# Supplementary Note: Interface Mutations in a Minibinder for a Zinc Ribbon Protein

The target is a TFIIB-type zinc ribbon-containing protein from Bacillaceae.

Target sequence: MNCLCEQNGTFDLKVEGDVGADPIWCDVCGHNLDLEEFPLSNELKNDLMEWAGKYGEWIDLDVDRLIPNGVEMEEEHNKQGEQLTEKVKEELKGKYRIRFSRSTMARSYANKSVSKYR

Starting binder sequence: SNADEFLKKLGLSPEQIEKVKDILIEAGKEAAERTLPEDDAIDWVVEKIKELGVEITSISTYLQLKLYVNKAKKYIKKGIVDREKILELFRQ

Computed backbone of the complex, before any changes:
């Protein structure tokens, strides 16, 4: 679609959360794609943006710590993302190869590793 | 989220806060135009803030900087380059 890969298009997409970002990415070059440019229903676009907007809520930003149920919150967010990804696949009718990319940030905090954040 | 409150907590003066807002918008532009990889754009912001005397050592601060860069990036990708319109987004 609007990936800047060499042929001005992409057929490999990932659904992935990141703070402040639209949830669909080129799976080849990592470019963040504009959700509004996809032929998705308004309901699904709204659900995707709501889901994306909750990315990172498992981190207490004031004290730089995982909240008490943060691993469970991230896992639930990932499960919701998987369900939304299946809806994206259905509405795009096989035009793209689409995968869900899970967040592991809370597990990294629990194990005191931060490398996955970069 | 409110960038003024976040940046004030970093110990920046009002003048420095306005400079960092401009740095965040510039990083968003570079990421939107793909002249810098997104992670490099955030690292550039961190370096610019370090030049103001504030070292970014927490993941939470890094994530908040990324949030504002990505907000600016999204608007700039849609052709919205007016500073005041982007700053309105920073106050949400």
């Amino acid at each position: 679609m609007n990936c800047l890969c060499e042929q001005n298009g992409t057929f490999d997409l990932k659904v992935e959360g990141d703070v402040g970002a639209d949830p669909i990415w080129c799976d080849v070059c990592g470019h963040n794609l504009d959700l509004e440019e996809f032929p998705l229903s308004n309901e699904l676009k709204n659900d995707l943006m709501e889901w994306a907007g909750k990315y990172g809520e498992w981190i207490d930003l004031d004290v730089d710590r995982l909240i008490p149920n943060g691993v469970e919150m991230e896992e639930e967010h990932n499960k919701q993302g998987e369900q939304l990804t299946e809806k994206v696949k259905e509405e795009l009718k096989g035009k793209y190869r689409i995968r869900f990319s899970r967040s592991t940030m809370a597990r990294s905090y629990a194990n005191k590793s931060v490398s996955k954040y970069r | 989220s409110n960038a003024d409150e976040f940046l004030k907590k970093l110990g920046l003066s009002p003048e420095q806060i306005e400079k960092v807002k401009d740095i965040l918008i510039e990083a968003g532009k570079e990421a939107a135009e793909r002249t810098l990889p997104e992670d490099d754009a955030i690292d550039w912001v961190v370096e610019k803030i370090k030049e103001l005397g504030v070292e970014i050592t927490s993941i939470s601060t890094y994530l908040q900087l990324k949030l504002y860069v990505n907000k600016a990036k999204k608007y700039i990708k849609k052709g919205i380059v007016d500073r005041e319109k982007i700053l309105e987004l920073f106050r949400q």

All structures and binding outcomes below are computed from modelled interfaces; none is measured.

## p.Leu67Met with p.Lys74Asn

Tagged p.Leu67Met and p.Lys74Asn; the binder now binds the target about as before, the model predicts. Both positions lie on helix 4. Met67 keeps Leu67's packing on target Val19. Lys74 forms a salt bridge with target Asp22, whereas Asn74 hydrogen-bonds to the backbone of target Gly20. One polar contact replacing another may explain the balance. A salt bridge from binder Asp43 to target Arg118 also disappears. The starting design remains the reference.

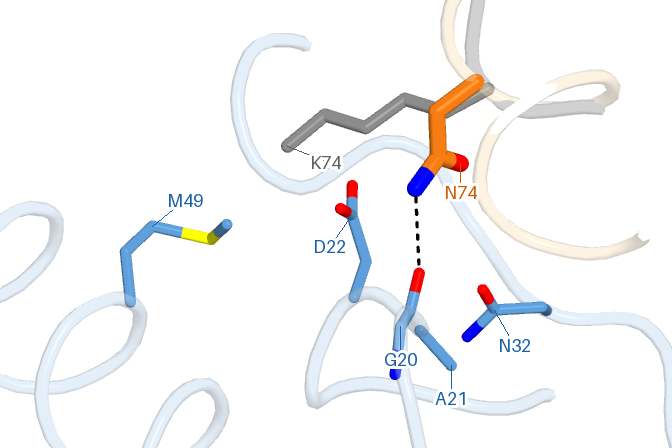
Close-up of p.Lys74Asn, with the old side chain in gray, the new one in orange and target residues, including Asp22 and Gly20, in blue. Each close-up shows one of several predicted models, with close polar atoms joined by dashes; the text follows the consensus of the predictions, so the two can differ.

## p.Ser60Lys with p.Lys78Asn

Comment attached to p.Ser60Lys and p.Lys78Asn: the pair seems to hurt binding, with a large predicted loss. In the reference, Ser60 on helix 4 packs on target Leu61 and Asp64, and hydrogen-bonds to Asp64 through both side chain and backbone. Lys78 has no steady target contact. The model places neither new residue reliably, so their contacts cannot be read, and the pair alone does not show which mutation matters. The reference is unchanged.

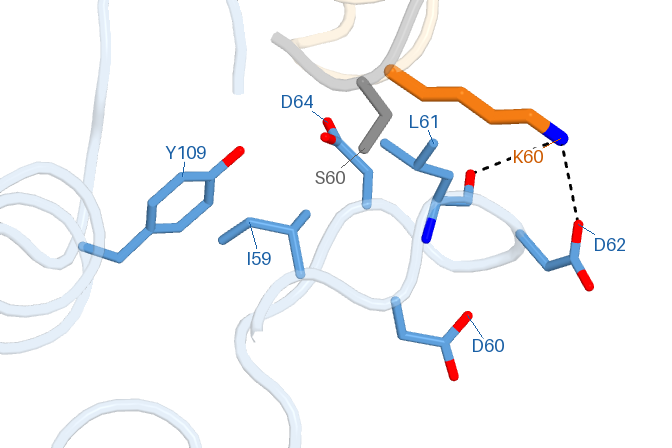
Close-up of p.Ser60Lys, with target Leu61, Asp64 and Tyr109 among the residues drawn.

## p.Ser60Arg

Entry type: variant. Change: p.Ser60Arg. Verdict: strongly destabilizing for binding, as predicted. The mutation replaces a small side chain that sits against target Leu61 and Asp64 with a long, charged one. Arginine could in principle pair with the acidic Asp64, but the model gives no dependable position for it. The likely problem is bulk where the reference has a small residue. The reference stays as it is.

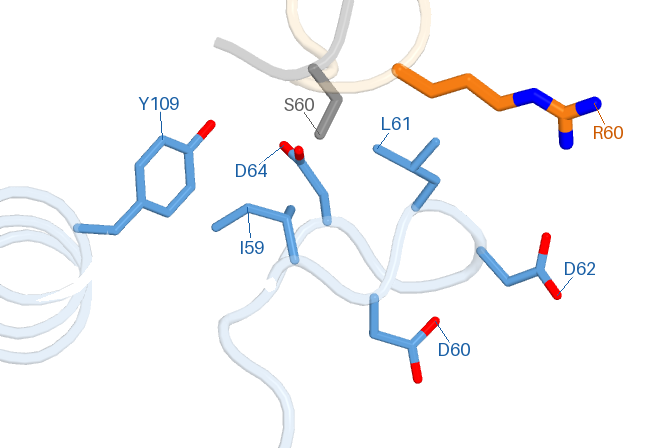
Close-up of p.Ser60Arg, with target Leu61, Asp64 and Tyr109 among the residues drawn.

## p.Ile59Glu

The predicted binding call for p.Ile59Glu against the target is no change. Ile59, on helix 4, packs on target Tyr109 and Tyr117. Glu59 still packs on Tyr109 but loses Tyr117, and the salt bridge between binder Asp43 and target Arg118 is gone as well. The retained Tyr109 contact may be enough to hold the prediction level. The mutant does not replace the reference.

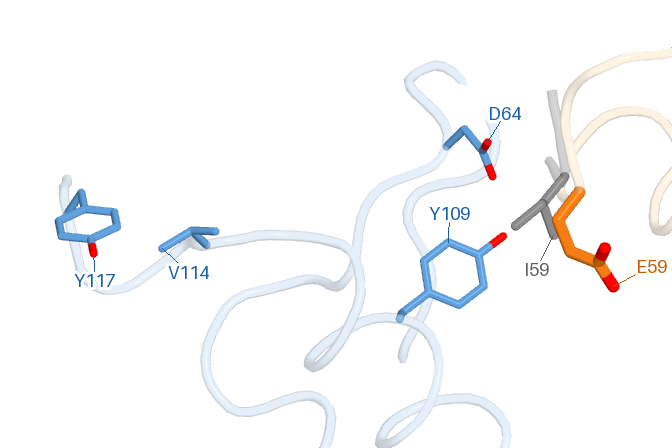
Close-up of p.Ile59Glu, with target Tyr109 and Tyr117 among the residues drawn.

## p.Ser60Lys

Tagged p.Ser60Lys; the binder now binds the target far less readily, by prediction. This mutant carries the lysine without p.Lys78Asn, so the lysine by itself is enough for a large predicted loss. Ser60's packing on target Leu61 and its hydrogen bonds to Asp64 can no longer be relied on, and Lys60 has no trustworthy placement. As with arginine, a positive charge near an acidic residue does not appear to make up for the added size. The reference is kept.

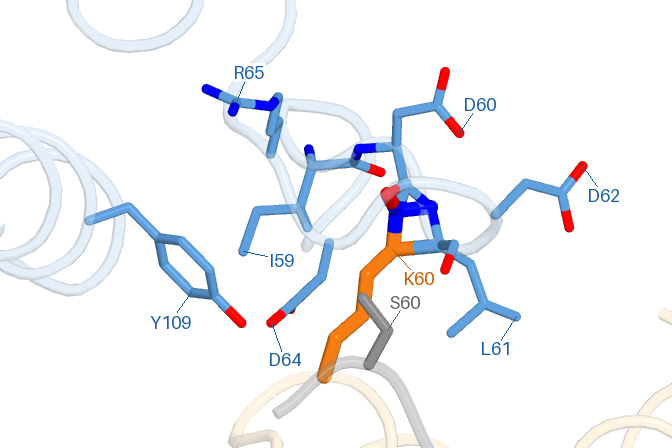
Close-up of p.Ser60Lys as a single mutation, with target Leu61, Asp64 and Arg65 among the residues drawn.

## p.Ser60Glu

Comment attached to p.Ser60Glu: seems to hurt binding, and the predicted loss is large. Glutamate brings a negative charge towards target Asp64, which could add repulsion. Yet the positively charged residues fare just as badly here, so size is the explanation common to all three. The model again cannot settle the new side chain against the target. The reference is retained.

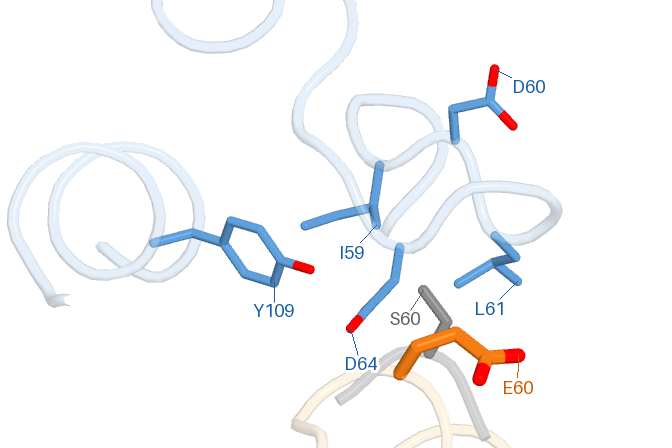
Close-up of p.Ser60Glu, with target Leu61, Asp64 and Tyr109 among the residues drawn.

## p.Lys66Tyr

Entry type: variant. Change: p.Lys66Tyr. Verdict: strongly destabilizing for binding, in the model's estimate. Lys66, on helix 4, packs on target Asp18 and Val19 and forms a salt bridge with Asp18. Tyrosine is bulky and carries no positive charge, so it cannot restore that salt bridge, a probable part of the loss. Its own contacts are too uncertain to describe. The reference does not change.

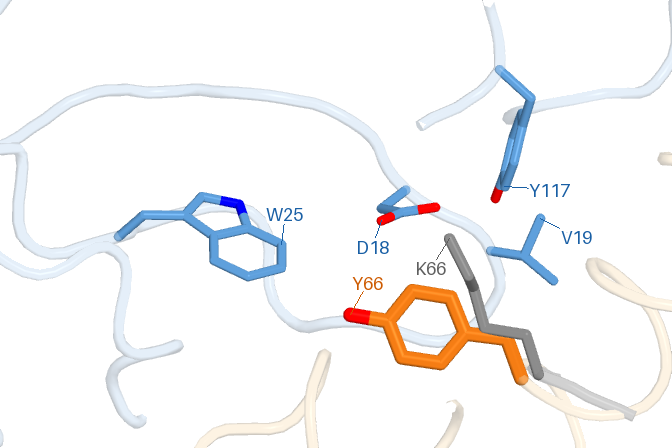
Close-up of p.Lys66Tyr, with target Asp18, Val19, Trp25 and Tyr117 drawn.

## p.Gln64Met with p.Lys74Leu

The predicted binding call for p.Gln64Met and p.Lys74Leu against the target is a loss. Gln64 packs on target Leu61, but Met64 makes only marginal contact there. Lys74's salt bridge with target Asp22 vanishes, and Leu74 finds no steady partner. Uncharged leucine cannot replace that salt bridge, which may contribute, though the two mutations are not separated. Binder Asp39 also comes near target Asp18, a pairing of like charges. The reference stands.

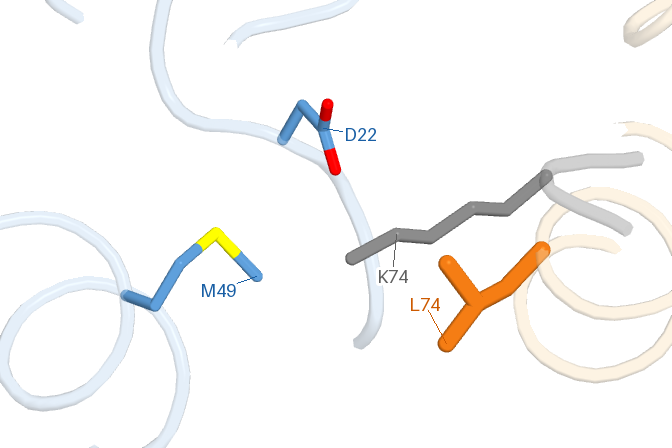
Close-up of p.Lys74Leu, with target Asp22 and Met49 drawn.

## p.Ser60Gln

Tagged p.Ser60Gln; the binder now binds the target much less readily, according to the prediction. Glutamine is polar and uncharged, so charge alone cannot account for the failures at this position. It is, however, larger than serine, as are lysine, arginine and glutamate. Its placement against target Leu61 and Asp64 is also unreliable. Crowding remains the inference that fits every replacement tried. The reference carries on unchanged.

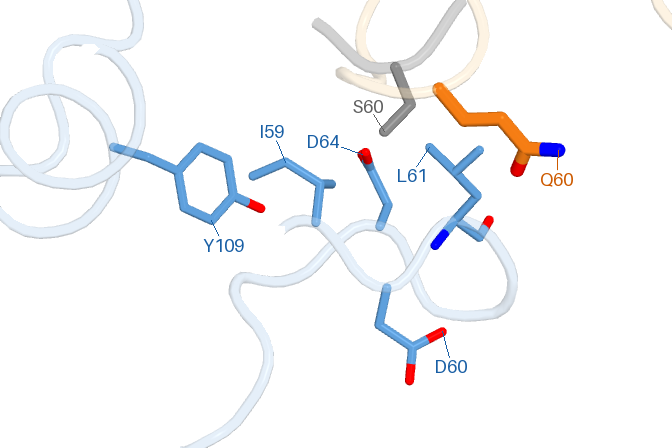
Close-up of p.Ser60Gln, with target Leu61, Asp64 and Tyr109 among the residues drawn.

## p.Pro37Val with p.Ile59Arg

Comment attached to p.Pro37Val and p.Ile59Arg: the pair seems to help binding, a plain predicted gain. In the loop before helix 3, Pro37 has no steady target contact, while Val37 packs on target His31. Ile59 gives up Tyr117 as arginine, but Arg59 keeps Tyr109 and adds a hydrogen bond to target Ser108. Binder Arg34 also hydrogen-bonds to the backbone of target Asn32, while Asp39 lies near the like-charged Asp18. The extra polar and packing contacts plausibly help, but the pair does not divide the credit. This mutant becomes the reference, carrying both mutations forward.

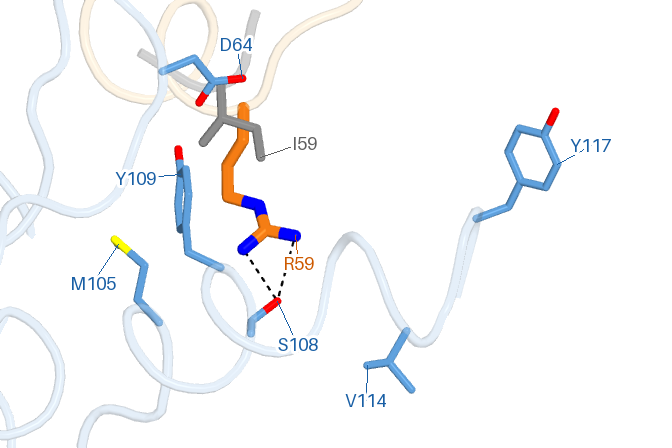
Close-up of p.Ile59Arg, with target Ser108, Tyr109 and Tyr117 among the residues drawn.

## p.Arg59Glu

Entry type: variant. Change: p.Arg59Glu. Verdict: destabilizing for binding, as computed. Val37 stays in place, so this mutant tests position 59 alone. Glu59 still packs on target Tyr109 but loses the hydrogen bond to Ser108, a likely reason for the drop. New contacts elsewhere, with binder Glu38 packing on target Trp25 and Ser60 hydrogen-bonding to Asp64 and, through its backbone, to Tyr109, do not rescue the prediction. The reference keeps Arg59.

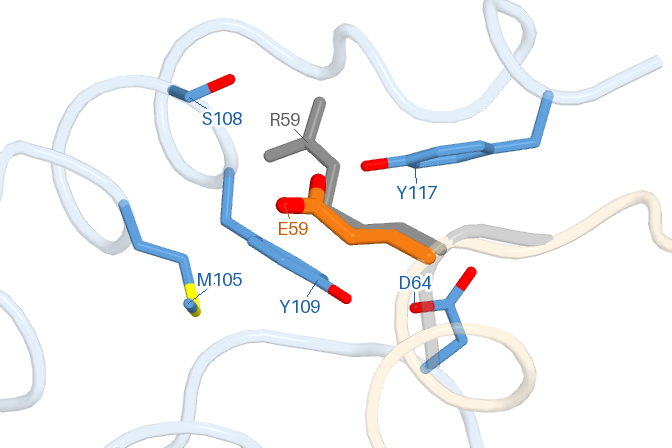
Close-up of p.Arg59Glu, with target Ser108, Tyr109 and Tyr117 among the residues drawn.

## p.Leu67Val

The predicted binding call for p.Leu67Val against the target is a loss. Both side chains pack on target Val19, so the listed contact does not change. Valine is smaller, however, and may cover Val19 less fully. Elsewhere, binder Val46 gains packing on target Tyr117, while Arg34 loses its hydrogen bond to the backbone of Asn32. The reference retains Leu67.

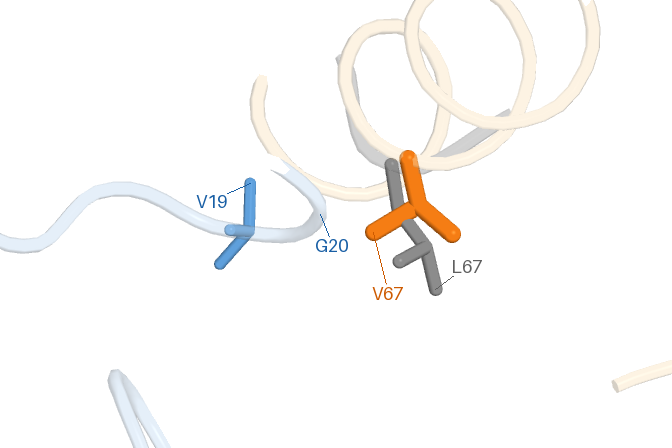
Close-up of p.Leu67Val, with target Val19 and Gly20 drawn.

## p.Glu38Pro

Tagged p.Glu38Pro; the binder now binds the target more readily, the model predicts. At the start of helix 3, Glu38 packs on target Asn32 and hydrogen-bonds to its backbone. Pro38 instead packs on target Trp25, and a nonpolar side chain plausibly suits that aromatic surface better. Binder Asn70 gains packing on target Ala21, although Arg34 loses its hydrogen bond to the Asn32 backbone. This mutant is the new reference, with Pro38 added to Val37 and Arg59.

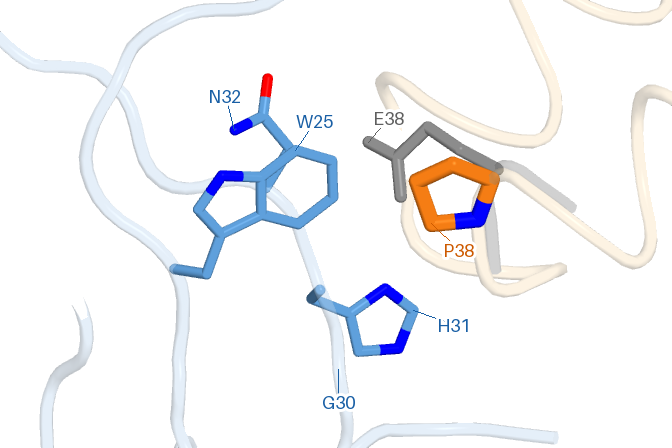
Close-up of p.Glu38Pro, with target Trp25, His31 and Asn32 among the residues drawn.

## p.Arg34Gly with p.Pro38Glu

Comment attached to p.Arg34Gly and p.Pro38Glu: the pair seems to hurt binding, a plain predicted loss. Arg34 packs on target His31, a contact that nearly vanishes with glycine, which has no side chain to offer. Glu38 returns to target Asn32 and leaves Trp25. Reversing the favorable proline mutation probably accounts for some of the loss, but glycine's share is not isolated. Asn70's packing on target Ala21 also goes. The reference keeps Arg34 and Pro38.

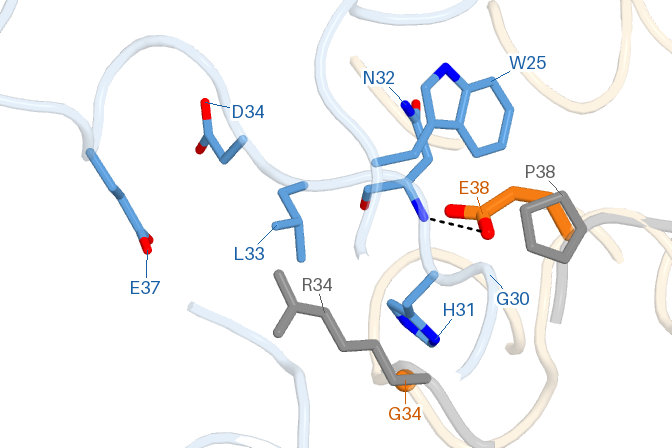
Close-up of p.Arg34Gly and p.Pro38Glu, with target Trp25, His31 and Asn32 among the residues drawn.

## p.Leu63Lys

Entry type: variant. Change: p.Leu63Lys. Verdict: strongly destabilizing for binding, by prediction. Leu63, on helix 4, packs on target Val19, Leu61 and Met105, all nonpolar. Lysine puts a charge into this greasy setting, a probable reason for the large loss. The model does not fix its position well enough to name new contacts. The reference is unaltered.

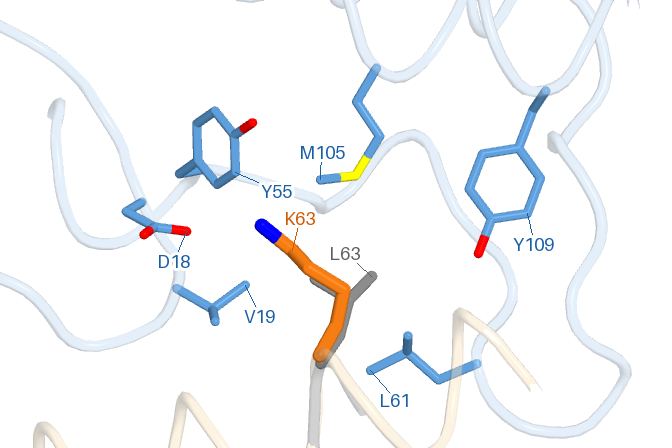
Close-up of p.Leu63Lys laid onto the earlier design's pose, with target Val19, Leu61 and Met105 among the residues drawn.

## p.Phe90Trp

The predicted binding call for p.Phe90Trp against the target is a gain. Position 90 lies on helix 5, and neither aromatic side chain steadily touches the target. Other contacts shift: Val37 now also packs on target Gly30, Lys73 hydrogen-bonds to the backbone of Asn32, and Lys77 forms a salt bridge with Asp34. The close approach of binder Asp39 to target Asp18 disappears. These changes accompany the gain, but the contacts do not show how a distant tryptophan would cause them. Trp90 joins the reference.

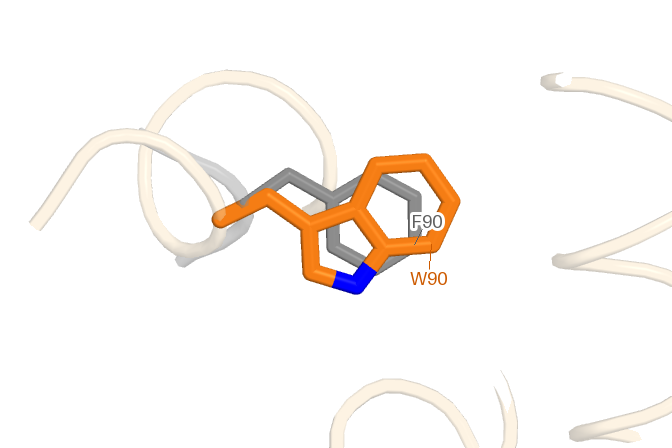
Close-up of p.Phe90Trp, with no target residue near enough to be drawn.

## p.Leu63Gln

Tagged p.Leu63Gln; the binder now binds the target less readily, in the model's prediction. Gln63 still packs on target Met105 but loses Val19 and Leu61. A polar side chain is probably a poor match for this nonpolar group. The predicted loss is nonetheless smaller than with charged lysine. The reference keeps Leu63.

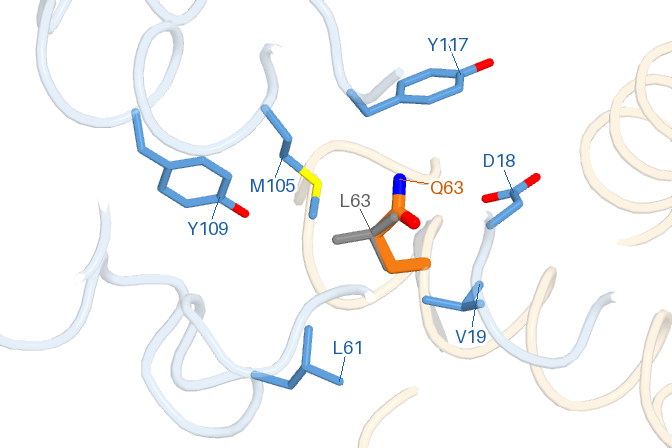
Close-up of p.Leu63Gln, with target Val19, Leu61 and Met105 among the residues drawn.

## p.Glu33Asp

Comment attached to p.Glu33Asp: seems not to matter for binding, as predicted. Position 33, on helix 2, has no steady target contact with either residue, and the negative charge is preserved. Nearby, Arg34 gains a hydrogen bond to the backbone of target Asn2, and Asp39 gains a salt bridge with target Arg118. Neither shifts the overall prediction. The reference remains in place.

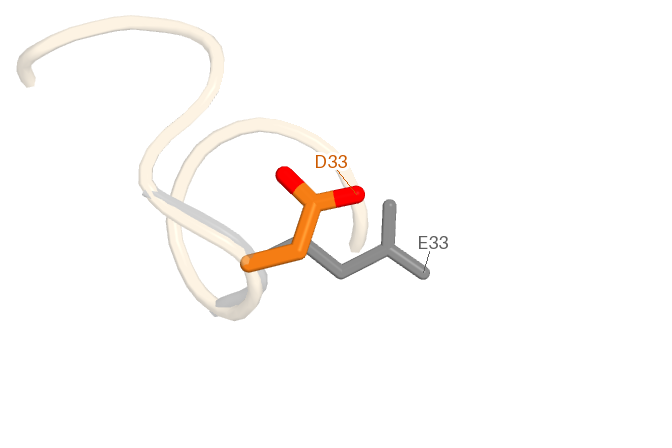
Close-up of p.Glu33Asp, with no target residue near enough to be drawn.

## p.Pro38Ser

Entry type: variant. Change: p.Pro38Ser. Verdict: destabilizing for binding, the model estimates. Pro38 packs on target Trp25, whereas Ser38 makes only faint contact with Trp25 and Asn32. Serine is small and polar, so it probably offers the aromatic ring less nonpolar surface. Binder Asp39 also moves back near the like-charged target Asp18. The reference still has Pro38.

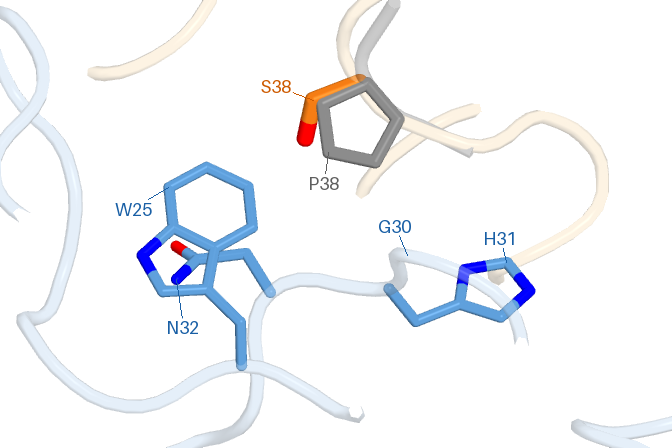
Close-up of p.Pro38Ser, with target Trp25, His31 and Asn32 among the residues drawn.

## Final design and what the target favors

The best design overall is the p.Phe90Trp mutant, which combines p.Pro37Val, p.Glu38Pro, p.Ile59Arg and p.Phe90Trp. It is predicted to bind far better than the starting design.

Final binder sequence: SNADEFLKKLGLSPEQIEKVKDILIEAGKEAAERTLVPDDAIDWVVEKIKELGVEITSRSTYLQLKLYVNKAKKYIKKGIVDREKILELWRQ

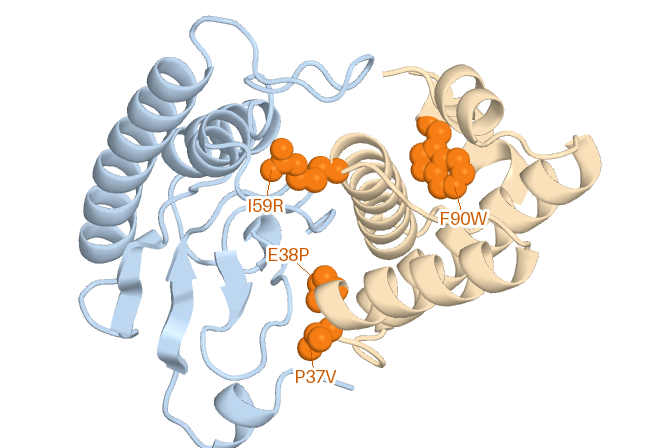
The whole final complex, with the target in pale blue, the binder in pale orange and the side chains that differ from the start as orange spheres.

The predictions favor a helix 4 whose side chains are matched closely to the target. Position 60 should stay small: serine meets target Leu61 and Asp64, and all four larger replacements give large predicted losses, whatever their charge. Position 63 should be nonpolar to sit among Val19, Leu61 and Met105; glutamine is unfavorable and lysine more so. Position 67 favors leucine over valine against Val19, while methionine is tolerated alongside p.Lys74Asn.

Charge matters in places. Lys66 pairs with target Asp18, and tyrosine is a poor substitute. Lys74 pairs with Asp22, yet asparagine is tolerated alongside p.Leu67Met; leucine appears only in a losing pair, so its own cost is uncertain. At position 59, arginine is predicted to be better than glutamate, probably through Ser108 as well as Tyr109.

Around helix 3, position 38 favors proline against target Trp25 over glutamate or serine. Val37 and Arg34 both pack on His31, but their separate contributions are untested. The benefit predicted for Trp90 has no direct contact to explain it, so it is less safe as a general rule. Overall, the predictions advise against bulk at position 60, polar or charged groups at position 63, and loss of the positive charge at position 66.